Minibinder mutations at the GreA interface

The target is transcription elongation factor GreA from Campylobacterota.

Target sequence: MATEPMTNYGYEKLCAELKNLKEVERPRIVVEIDIARSHGDLKENAEYHAAREKQAFIEARINELGLMLANAQVIDPASLPHNKVSFGSSVKILNLDTDKEFVYTLVGSMESNPSKGLISVSSPIAKALMGKSEGDEVSITLPNGENEFEILEVFYKDIVFEG

Starting binder sequence: KKSNKEKLIEFMKEVNKLVKEVEKKDPEIGPILSHWIKIFRELFKKFEKKLDDDDDDDDFDDFDDDDFDEYELAIWIFLKDFKELLKKYLKQ

A model of the two together, with the target as the first chain:
């Protein structure tokens, strides 16, 4: 029964995928199954079973997207205060060992993308940052070693998900 | 002693083995895992190609290492979480 936080972008993305599966992929695979069934015993066995496996995948995906959407907690990050780290906050952090600065933005797990600095709120660093303020320190153990950070700034700016 | 980049690529190869195991178990991987697999494949393809081209350290010195360092930490965070998600899926 866990809720899944996301922005409207993430929610609409999931809705579009679900609609495509229900309206395009599901009817298409039914036709493919009928065609495979008409091809005769040897051909039908291989093609038919492949099409049925694809159908099972489509139905499972529809069910899982439906459950995700039913449990979605859609949040408008612009409506939250960002004087403490919140969902959708951008956080400027200083690595205390290297003196390098980074800016990360906390988003839903369906919206995460490390190449854009978008980290999932479910990640350990995001959990350590959540509710913290400027000047707070956090640490996290990663496969590359121990990492210690100081929060330099907490702010909000429009989130760029694509591009 | 291995560089941070070499450690990252070796960890990605470890994670890729788990992704291949999950792909054998399709179809019930869920939307979060499906998204993270897509992100991982894009990252792995970049770093695998760059390793083949960048056996010479001069190419690294000519590239903007600050951009790579900026991404590296976020990638470590992602990979740690992704590995644990894959393991959880495979045990169920």
């Amino acid at each position: 029964m866990a809720t899944e936080p996301m922005t409207n972008y993430g929610y609409e993305k999931l809705c579009a995928e679900l609609k495509n599966l229900k309206e395009v992929e599901r009817p298409r695979i039914v036709v493919e199954i009928d065609i495979a069934r008409s091809h005769g015993d040897l051909k039908e066995n291989a093609e038919y079973h492949a099409a049925r496996e694809k159908q099972a995948f489509i139905e499972a995906r529809i069910n899982e997207l439906g459950l995700m959407l039913a449990n979605a907690q859609v949040i408008d990050p612009a409506s939250l205060p960002h004087n403490k780290v919140s969902f959708g906050s951008s956080v400027k952090i200083l690595n205390l060992d290297t003196d390098k600065e980074f800016v990360y933005t906390l988003v839903g797990s369906m919206e995460s993308n490390p190449s854009k600095g978008l980290i999932s709120v479910s990640s350990p660093i995001a959990k350590a940052l959540m509710g913290k303020s400027e000047g707070d320190e956090v640490s996290i153990t990663l496969p590359n070693g121990e990492n210690e950070f100081e929060i330099l700034e907490v702010f909000y700016k429009d989130i760029v998900f694509e591009g | 002693k291995k560089s941070n980049k070499e450690k990252l690529i070796e960890f990605m190869k470890e994670v890729n083995k788990l992704v291949k195991e999950v792909e054998k178990k399709d179809p019930e991987i869920g939307p979060i895992l499906s998204h993270w697999i897509k992100i991982f494949r894009e990252l792995f393809k970049k770093f695998e190609k760059k390793l083949d081209d960048d056996d010479d350290d001069d190419d690294f010195d000519d590239f903007d290492d600050d951009d790579f360092d900026e991404y590296e930490l976020a990638i470590w965070i992602f990979l740690k979480d992704f590995k644990e998600l894959l393991k959880k899926y495979l045990k169920q």

The structures and the effects of every mutation are computed predictions, not measurements.

Round 1. The Asp69→Ala + Ile75→Leu variant's predicted affinity sinks below that of the starting design, which remains the reference. Originally, binder loop residue Asp69 only grazes target Phe102, and Ile75 in helix 4 grazes target Pro114. The variant cannot be placed reliably on the target, and these faint contacts do not explain why.

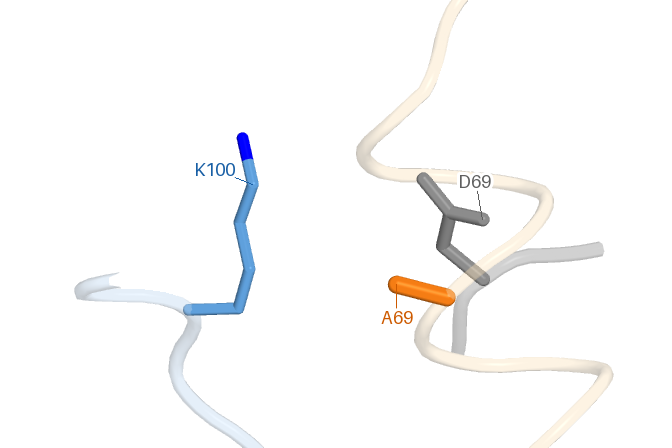
Asp69→Ala beside target Lys100, with the old side chain gray, the new one orange and the target blue. Each close-up shows one of several predicted models, with close polar atoms joined by dashes; the description keeps to bonds found in a majority of the models.

Round 2. Our model estimates that Pro27→Lys + Trp76→Tyr boosts binding, making this variant the reference. Loop position 27 gives up its contact with target Phe57, while the ring at 76 in helix 4 shifts from target Pro143 and Asn144 to Leu142 and Pro143. Binder Lys7 now rests against target Pro143 and hydrogen-bonds to its backbone, and binder Asp67 meets target Thr98. The smaller ring may fit this target loop better, but either mutation could be responsible.

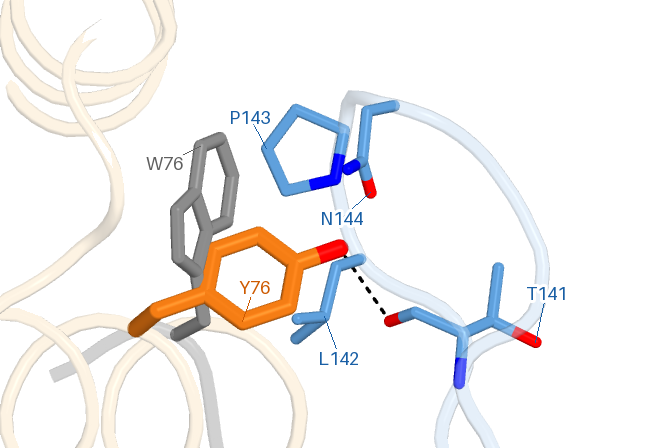
Trp76→Tyr beside target Thr141, Leu142, Pro143 and Asn144.

Round 3. If the binder acquires Ile32→Ala, the complex is expected to be less stable. Ile32 in helix 2 nestles against target Met68, Ser109 and Met110, whereas alanine scarcely reaches Met110. Binder Pro31 also loses target Met110, and binder Trp36 loses its hydrogen bond to target Ser112. This methionine-rich patch seems to need more hydrophobic bulk than a methyl group.

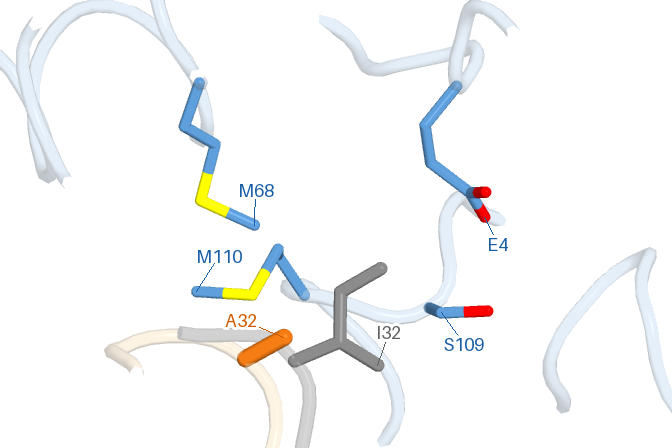
Ile32→Ala near target Met68, Ser109 and Met110.

Round 4. Per the model, Ala74→Glu + Tyr76→Asp severely impairs recognition of the target. In the reference, Ala74 in helix 4 fits against target Tyr104 and Pro114, with a backbone hydrogen bond to Tyr104, while binder Tyr76 covers target Leu142 and Pro143. The variant has no dependable binding geometry. Burying carboxylates against these largely nonpolar surfaces is probably costly, though the two effects cannot be separated.

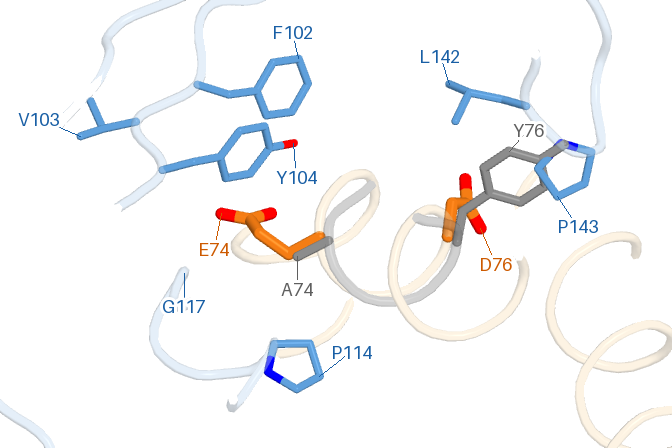
Ala74→Glu + Tyr76→Asp near target Tyr104, Pro114, Leu142 and Pro143.

Round 5. The Tyr76→Met + Phe78→Met variant's modelled affinity falls far below the reference. In helix 4, Met78 keeps the contact with target Pro114, and Met76 touches target Pro143 and Asn144, leaving Leu142, which binder Ile77 picks up. Binder Lys7 and Asp67 lose the contacts gained in round 2. Flexible chains may substitute poorly for rigid rings at one or both sites.

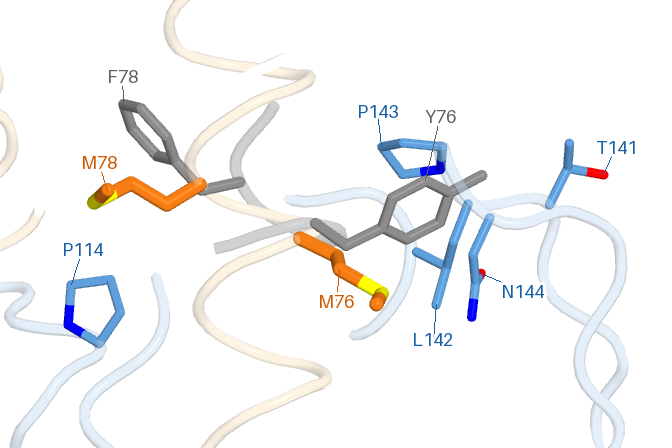
Tyr76→Met + Phe78→Met near target Pro114, Leu142, Pro143 and Asn144.

Round 6. Our model estimates that Lys7→Leu + Pro31→Phe diminishes binding. Leu7 in helix 1 still touches target Pro143 but cannot make lysine's hydrogen bond. Phe31 in helix 2 reaches target Leu14, Glu17 and Arg61 while leaving Met68. Despite other new contacts, binder Trp36 and Glu70 lose hydrogen bonds to target Ser112 and Val103, respectively. The bulky ring may shift the binder, but neither mutation is tested alone.

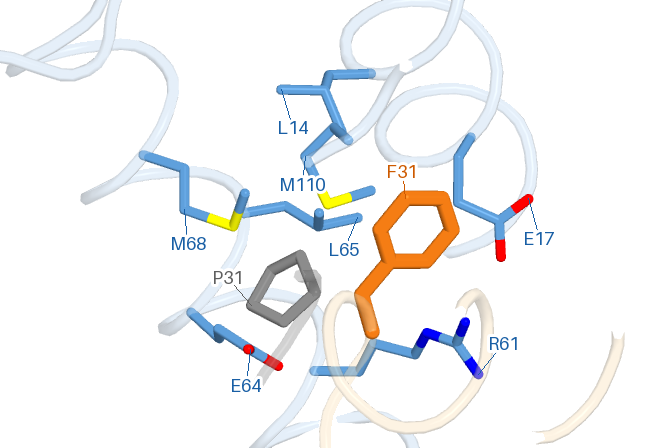
Pro31→Phe among target Leu14, Glu17, Arg61, Glu64, Leu65, Met68 and Met110.

Round 7. With Phe78→Met + Asp81→Asn, the complex is predicted to be much less stable. Met78 again touches target Pro114. Further along helix 4, Asp81 sits against target Ser123, whereas neutral Asn81 only brushes Ser122, Ser123 and Pro124. Methionine at 78 is shared with round 5, which casts suspicion on it without isolating its effect.

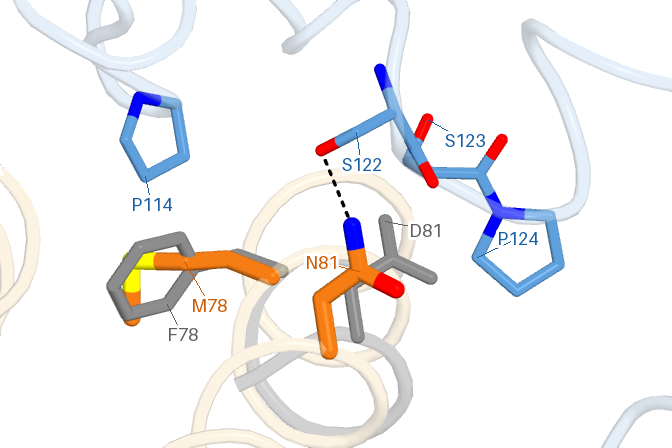
Phe78→Met + Asp81→Asn near target Pro114, Ser122, Ser123 and Pro124.

Round 8. Per the model, Tyr76→His greatly weakens recognition of the target. Histidine keeps target Pro143 but loses Leu142, and binder Lys7 and Asp67 let go of target Pro143 and Thr98. Tryptophan and methionine at 76 also lack the Leu142 packing, suggesting that tyrosine's particular shape matters more than simply having a ring or a hydrophobic chain.

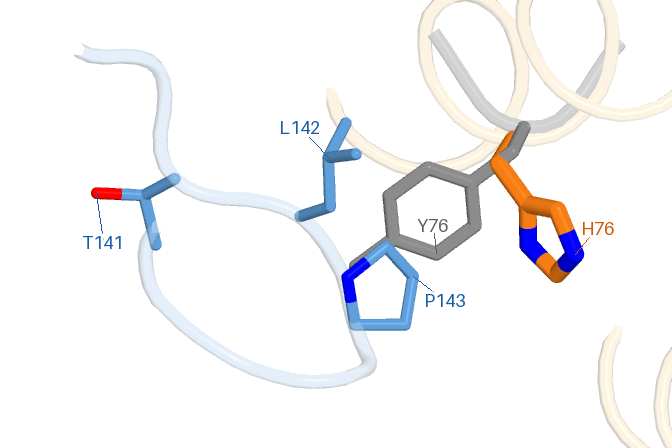
Tyr76→His beside target Thr141, Leu142 and Pro143.

Round 9. The Phe68→Tyr variant's computed affinity drops below the reference. Either ring at this binder loop position lies against target Pro143, so the contacts do not account for the difference. The added hydroxyl may be awkward to accommodate there.

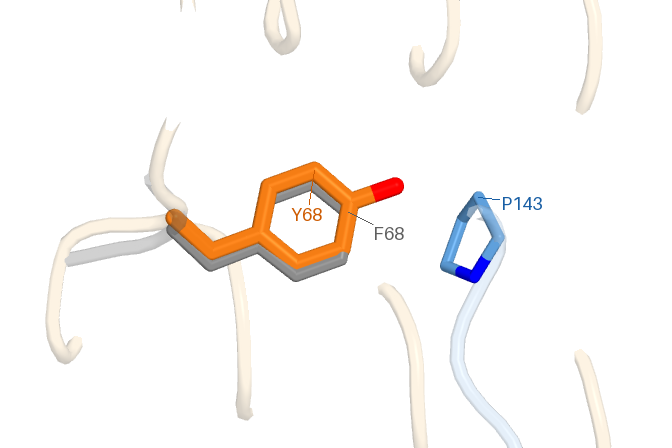
Phe68→Tyr beside target Pro143.

Round 10. Our model estimates that Pro31→Ala sharply reduces binding. Pro31 in helix 2 fits among target Glu64, Leu65, Met68 and Met110, while alanine makes only a backbone hydrogen bond to Glu64. Binder Trp36 also loses its hold on target Ser112 and Ser120. Proline's compact ring probably both fills this patch and helps position the helix.

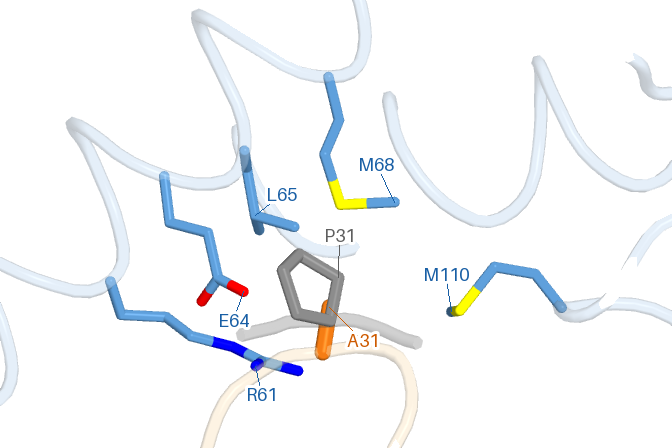
Pro31→Ala near target Glu64, Leu65, Met68 and Met110.

Round 11. If the binder acquires Phe78→Trp, the complex is expected to be about as stable as before, and the reference keeps phenylalanine. Both rings lie on target Pro114. Among other shifts, binder Ser34 gains a hydrogen bond to target Arg61, while binder Lys7 loses its bond to target Pro143. The site appears to tolerate a larger aromatic group without net benefit.

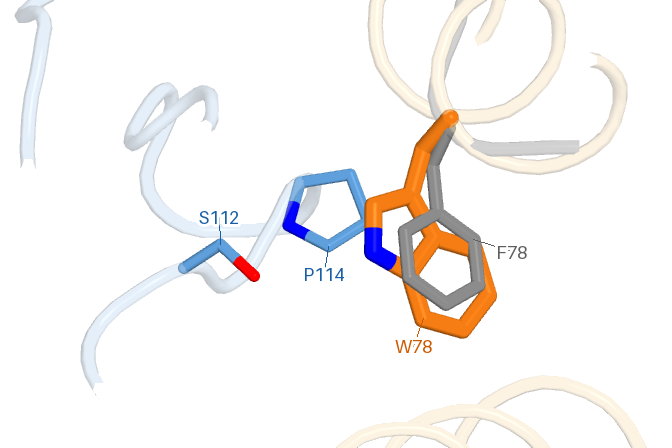
Phe78→Trp beside target Ser112 and Pro114.

Round 12. Per the model, Ile77→Val impairs recognition of the target. Ile77 in helix 4 spans target Ile119 and Ile125, but valine, one carbon smaller, reaches only Ile125. In the binder's loop, Asp69 gains a salt bridge to target Lys100, while Asp67 and Phe68 lose packing. The new charge pair apparently cannot offset the poorer fit.

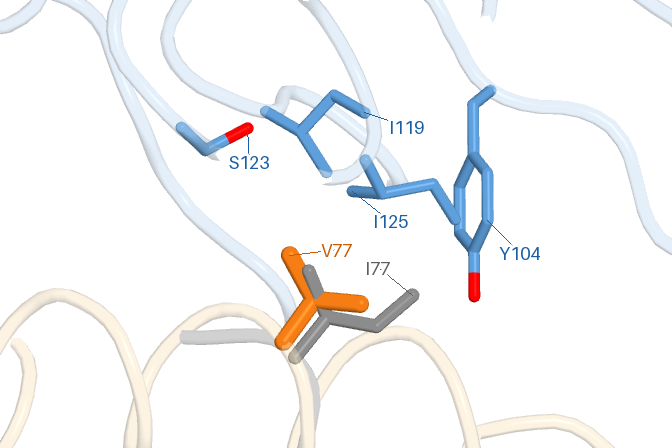
Ile77→Val near target Tyr104, Ile119, Ser123 and Ile125.

Round 13. The Asn4→Arg + Leu43→Arg variant's predicted affinity sinks far below the reference. Asn4 in helix 1 only skims target Pro143 and Asn144, as Leu43 in helix 2 does target Pro114 and Ser115. No reliable complex emerges for the variant. Such light contacts explain little, though a long, charged arginine might crowd the interface or disturb the binder's fold.

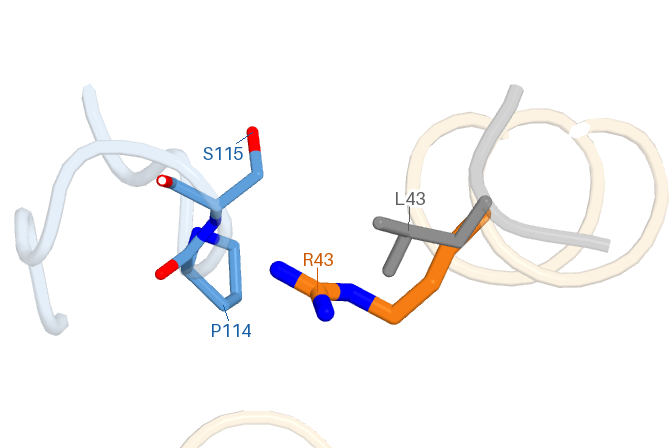
Leu43→Arg near target Pro114 and Ser115.

Round 14. Our model estimates that Glu70→Ile greatly diminishes binding. Glu70 in helix 4 lies along target Phe102 and Tyr104, hydrogen-bonding to the backbone of target Val103 and, through its own backbone, to Tyr104. Isoleucine loses both bonds and hardly meets the rings. This target strand seems to favor a long side chain with a polar tip over a branched hydrophobic one.

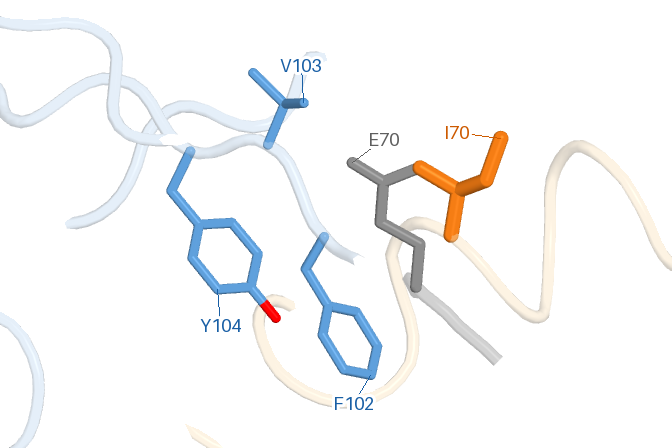
Glu70→Ile beside target Phe102, Val103 and Tyr104.

Round 15. With Phe78→Gly, the complex is predicted to be far less stable. Glycine removes the ring that covers target Pro114, and the binder's placement becomes uncertain. Lost packing is a likely cause, and glycine's flexibility may also weaken helix 4.

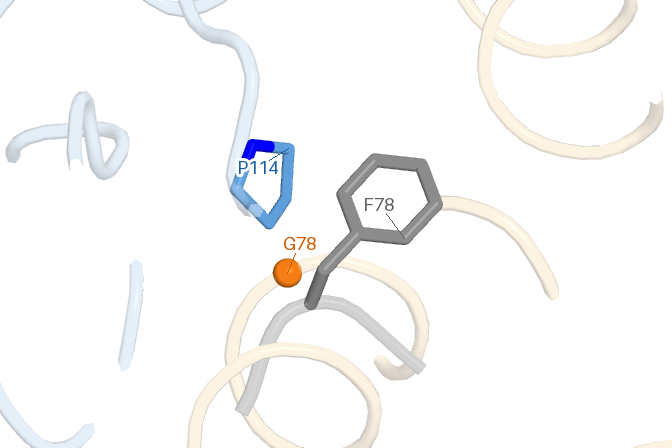
Phe78→Gly beside target Pro114.

Round 16. Per the model, Glu28→Lys enhances recognition of the target, and this variant becomes the reference. Binder loop residue Glu28 sits close to target Glu64, pairing two negative charges. Lys28 merely grazes target Ala60, and binder Leu73 loses contact with target Leu142. With no new salt bridge, the gain probably comes from relieving repulsion.

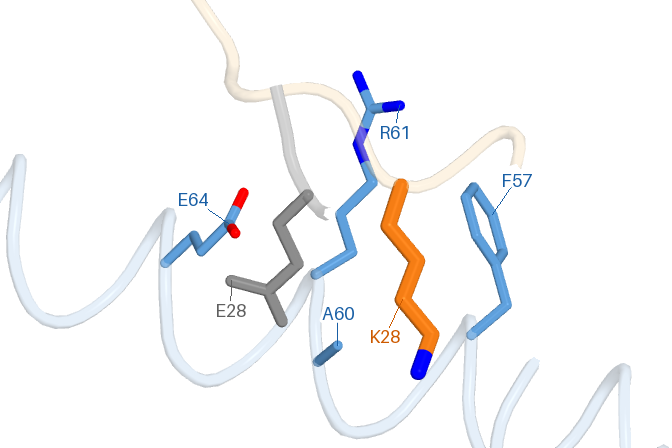
Glu28→Lys near target Phe57, Ala60, Arg61 and Glu64.

Round 17. The Ile32→Ala + Glu70→Gln variant's modelled affinity falls far below the reference. As in round 3, Ala32 retains only a faint contact with target Met110. Gln70, although similar to glutamate in size, loses the hydrogen bonds to target Val103 and Tyr104 and most of the aromatic packing. This hints that the carboxylate itself matters, but its share of the loss is unresolved.

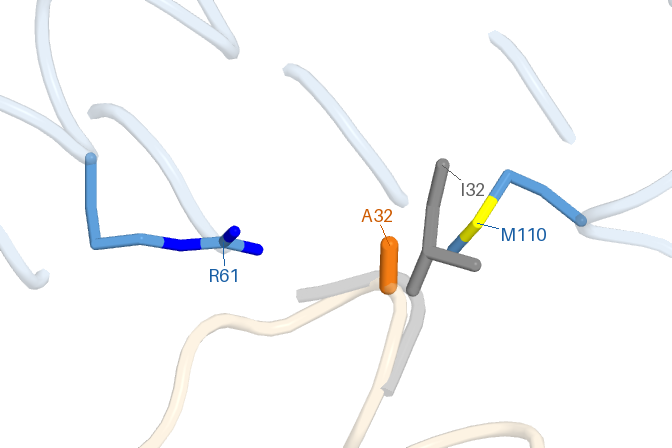
Ile32→Ala near target Arg61 and Met110, with the old binder laid onto the new pose.

The best design overall is the round 16 variant, carrying Pro27→Lys + Glu28→Lys + Trp76→Tyr. It is predicted to bind far better than the starting design, with a confidently modelled interface.

Final binder sequence: KKSNKEKLIEFMKEVNKLVKEVEKKDKKIGPILSHWIKIFRELFKKFEKKLDDDDDDDDFDDFDDDDFDEYELAIYIFLKDFKELLKKYLKQ

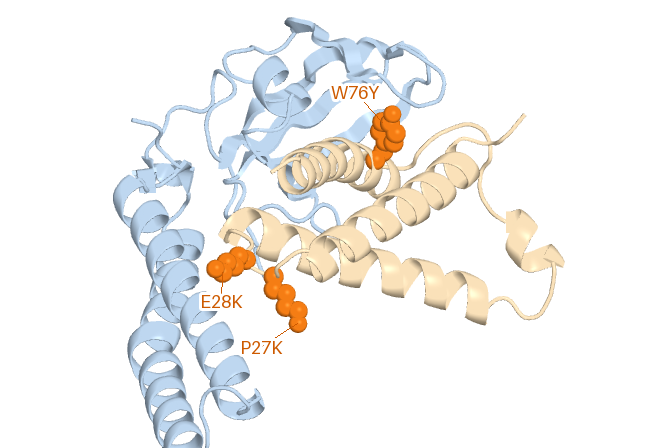
The whole final complex, with the target pale blue, the binder pale orange and the side chains that differ from the start as orange spheres.

The predictions favor a binder that grips GreA mainly through helices 2 and 4. In helix 2, compact Pro31 and hydrophobic Ile32 cover the patch around target Met68 and Met110, and alanine serves poorly at either position. Binder His35 and Trp36 add hydrogen bonds to the target loop from Ser109 to Ser112, though neither is varied. Just before this helix, position 28 is better with lysine than with an acid near target Glu64.

In helix 4, the predictions favor glutamate at 70 for the backbone of target Val103, tyrosine at 76 for target Leu142 and Pro143, isoleucine at 77 for target Ile119 and Ile125, and phenylalanine or tryptophan at 78 for target Pro114. Binder position 74 probably needs to stay small, although it is changed only in a pair, and loop position 68 prefers phenylalanine to tyrosine. The changes to avoid are trimming the hydrophobic anchors, replacing the carboxylate at 70 and, on the evidence of paired mutations, adding charge beside the target's nonpolar patches.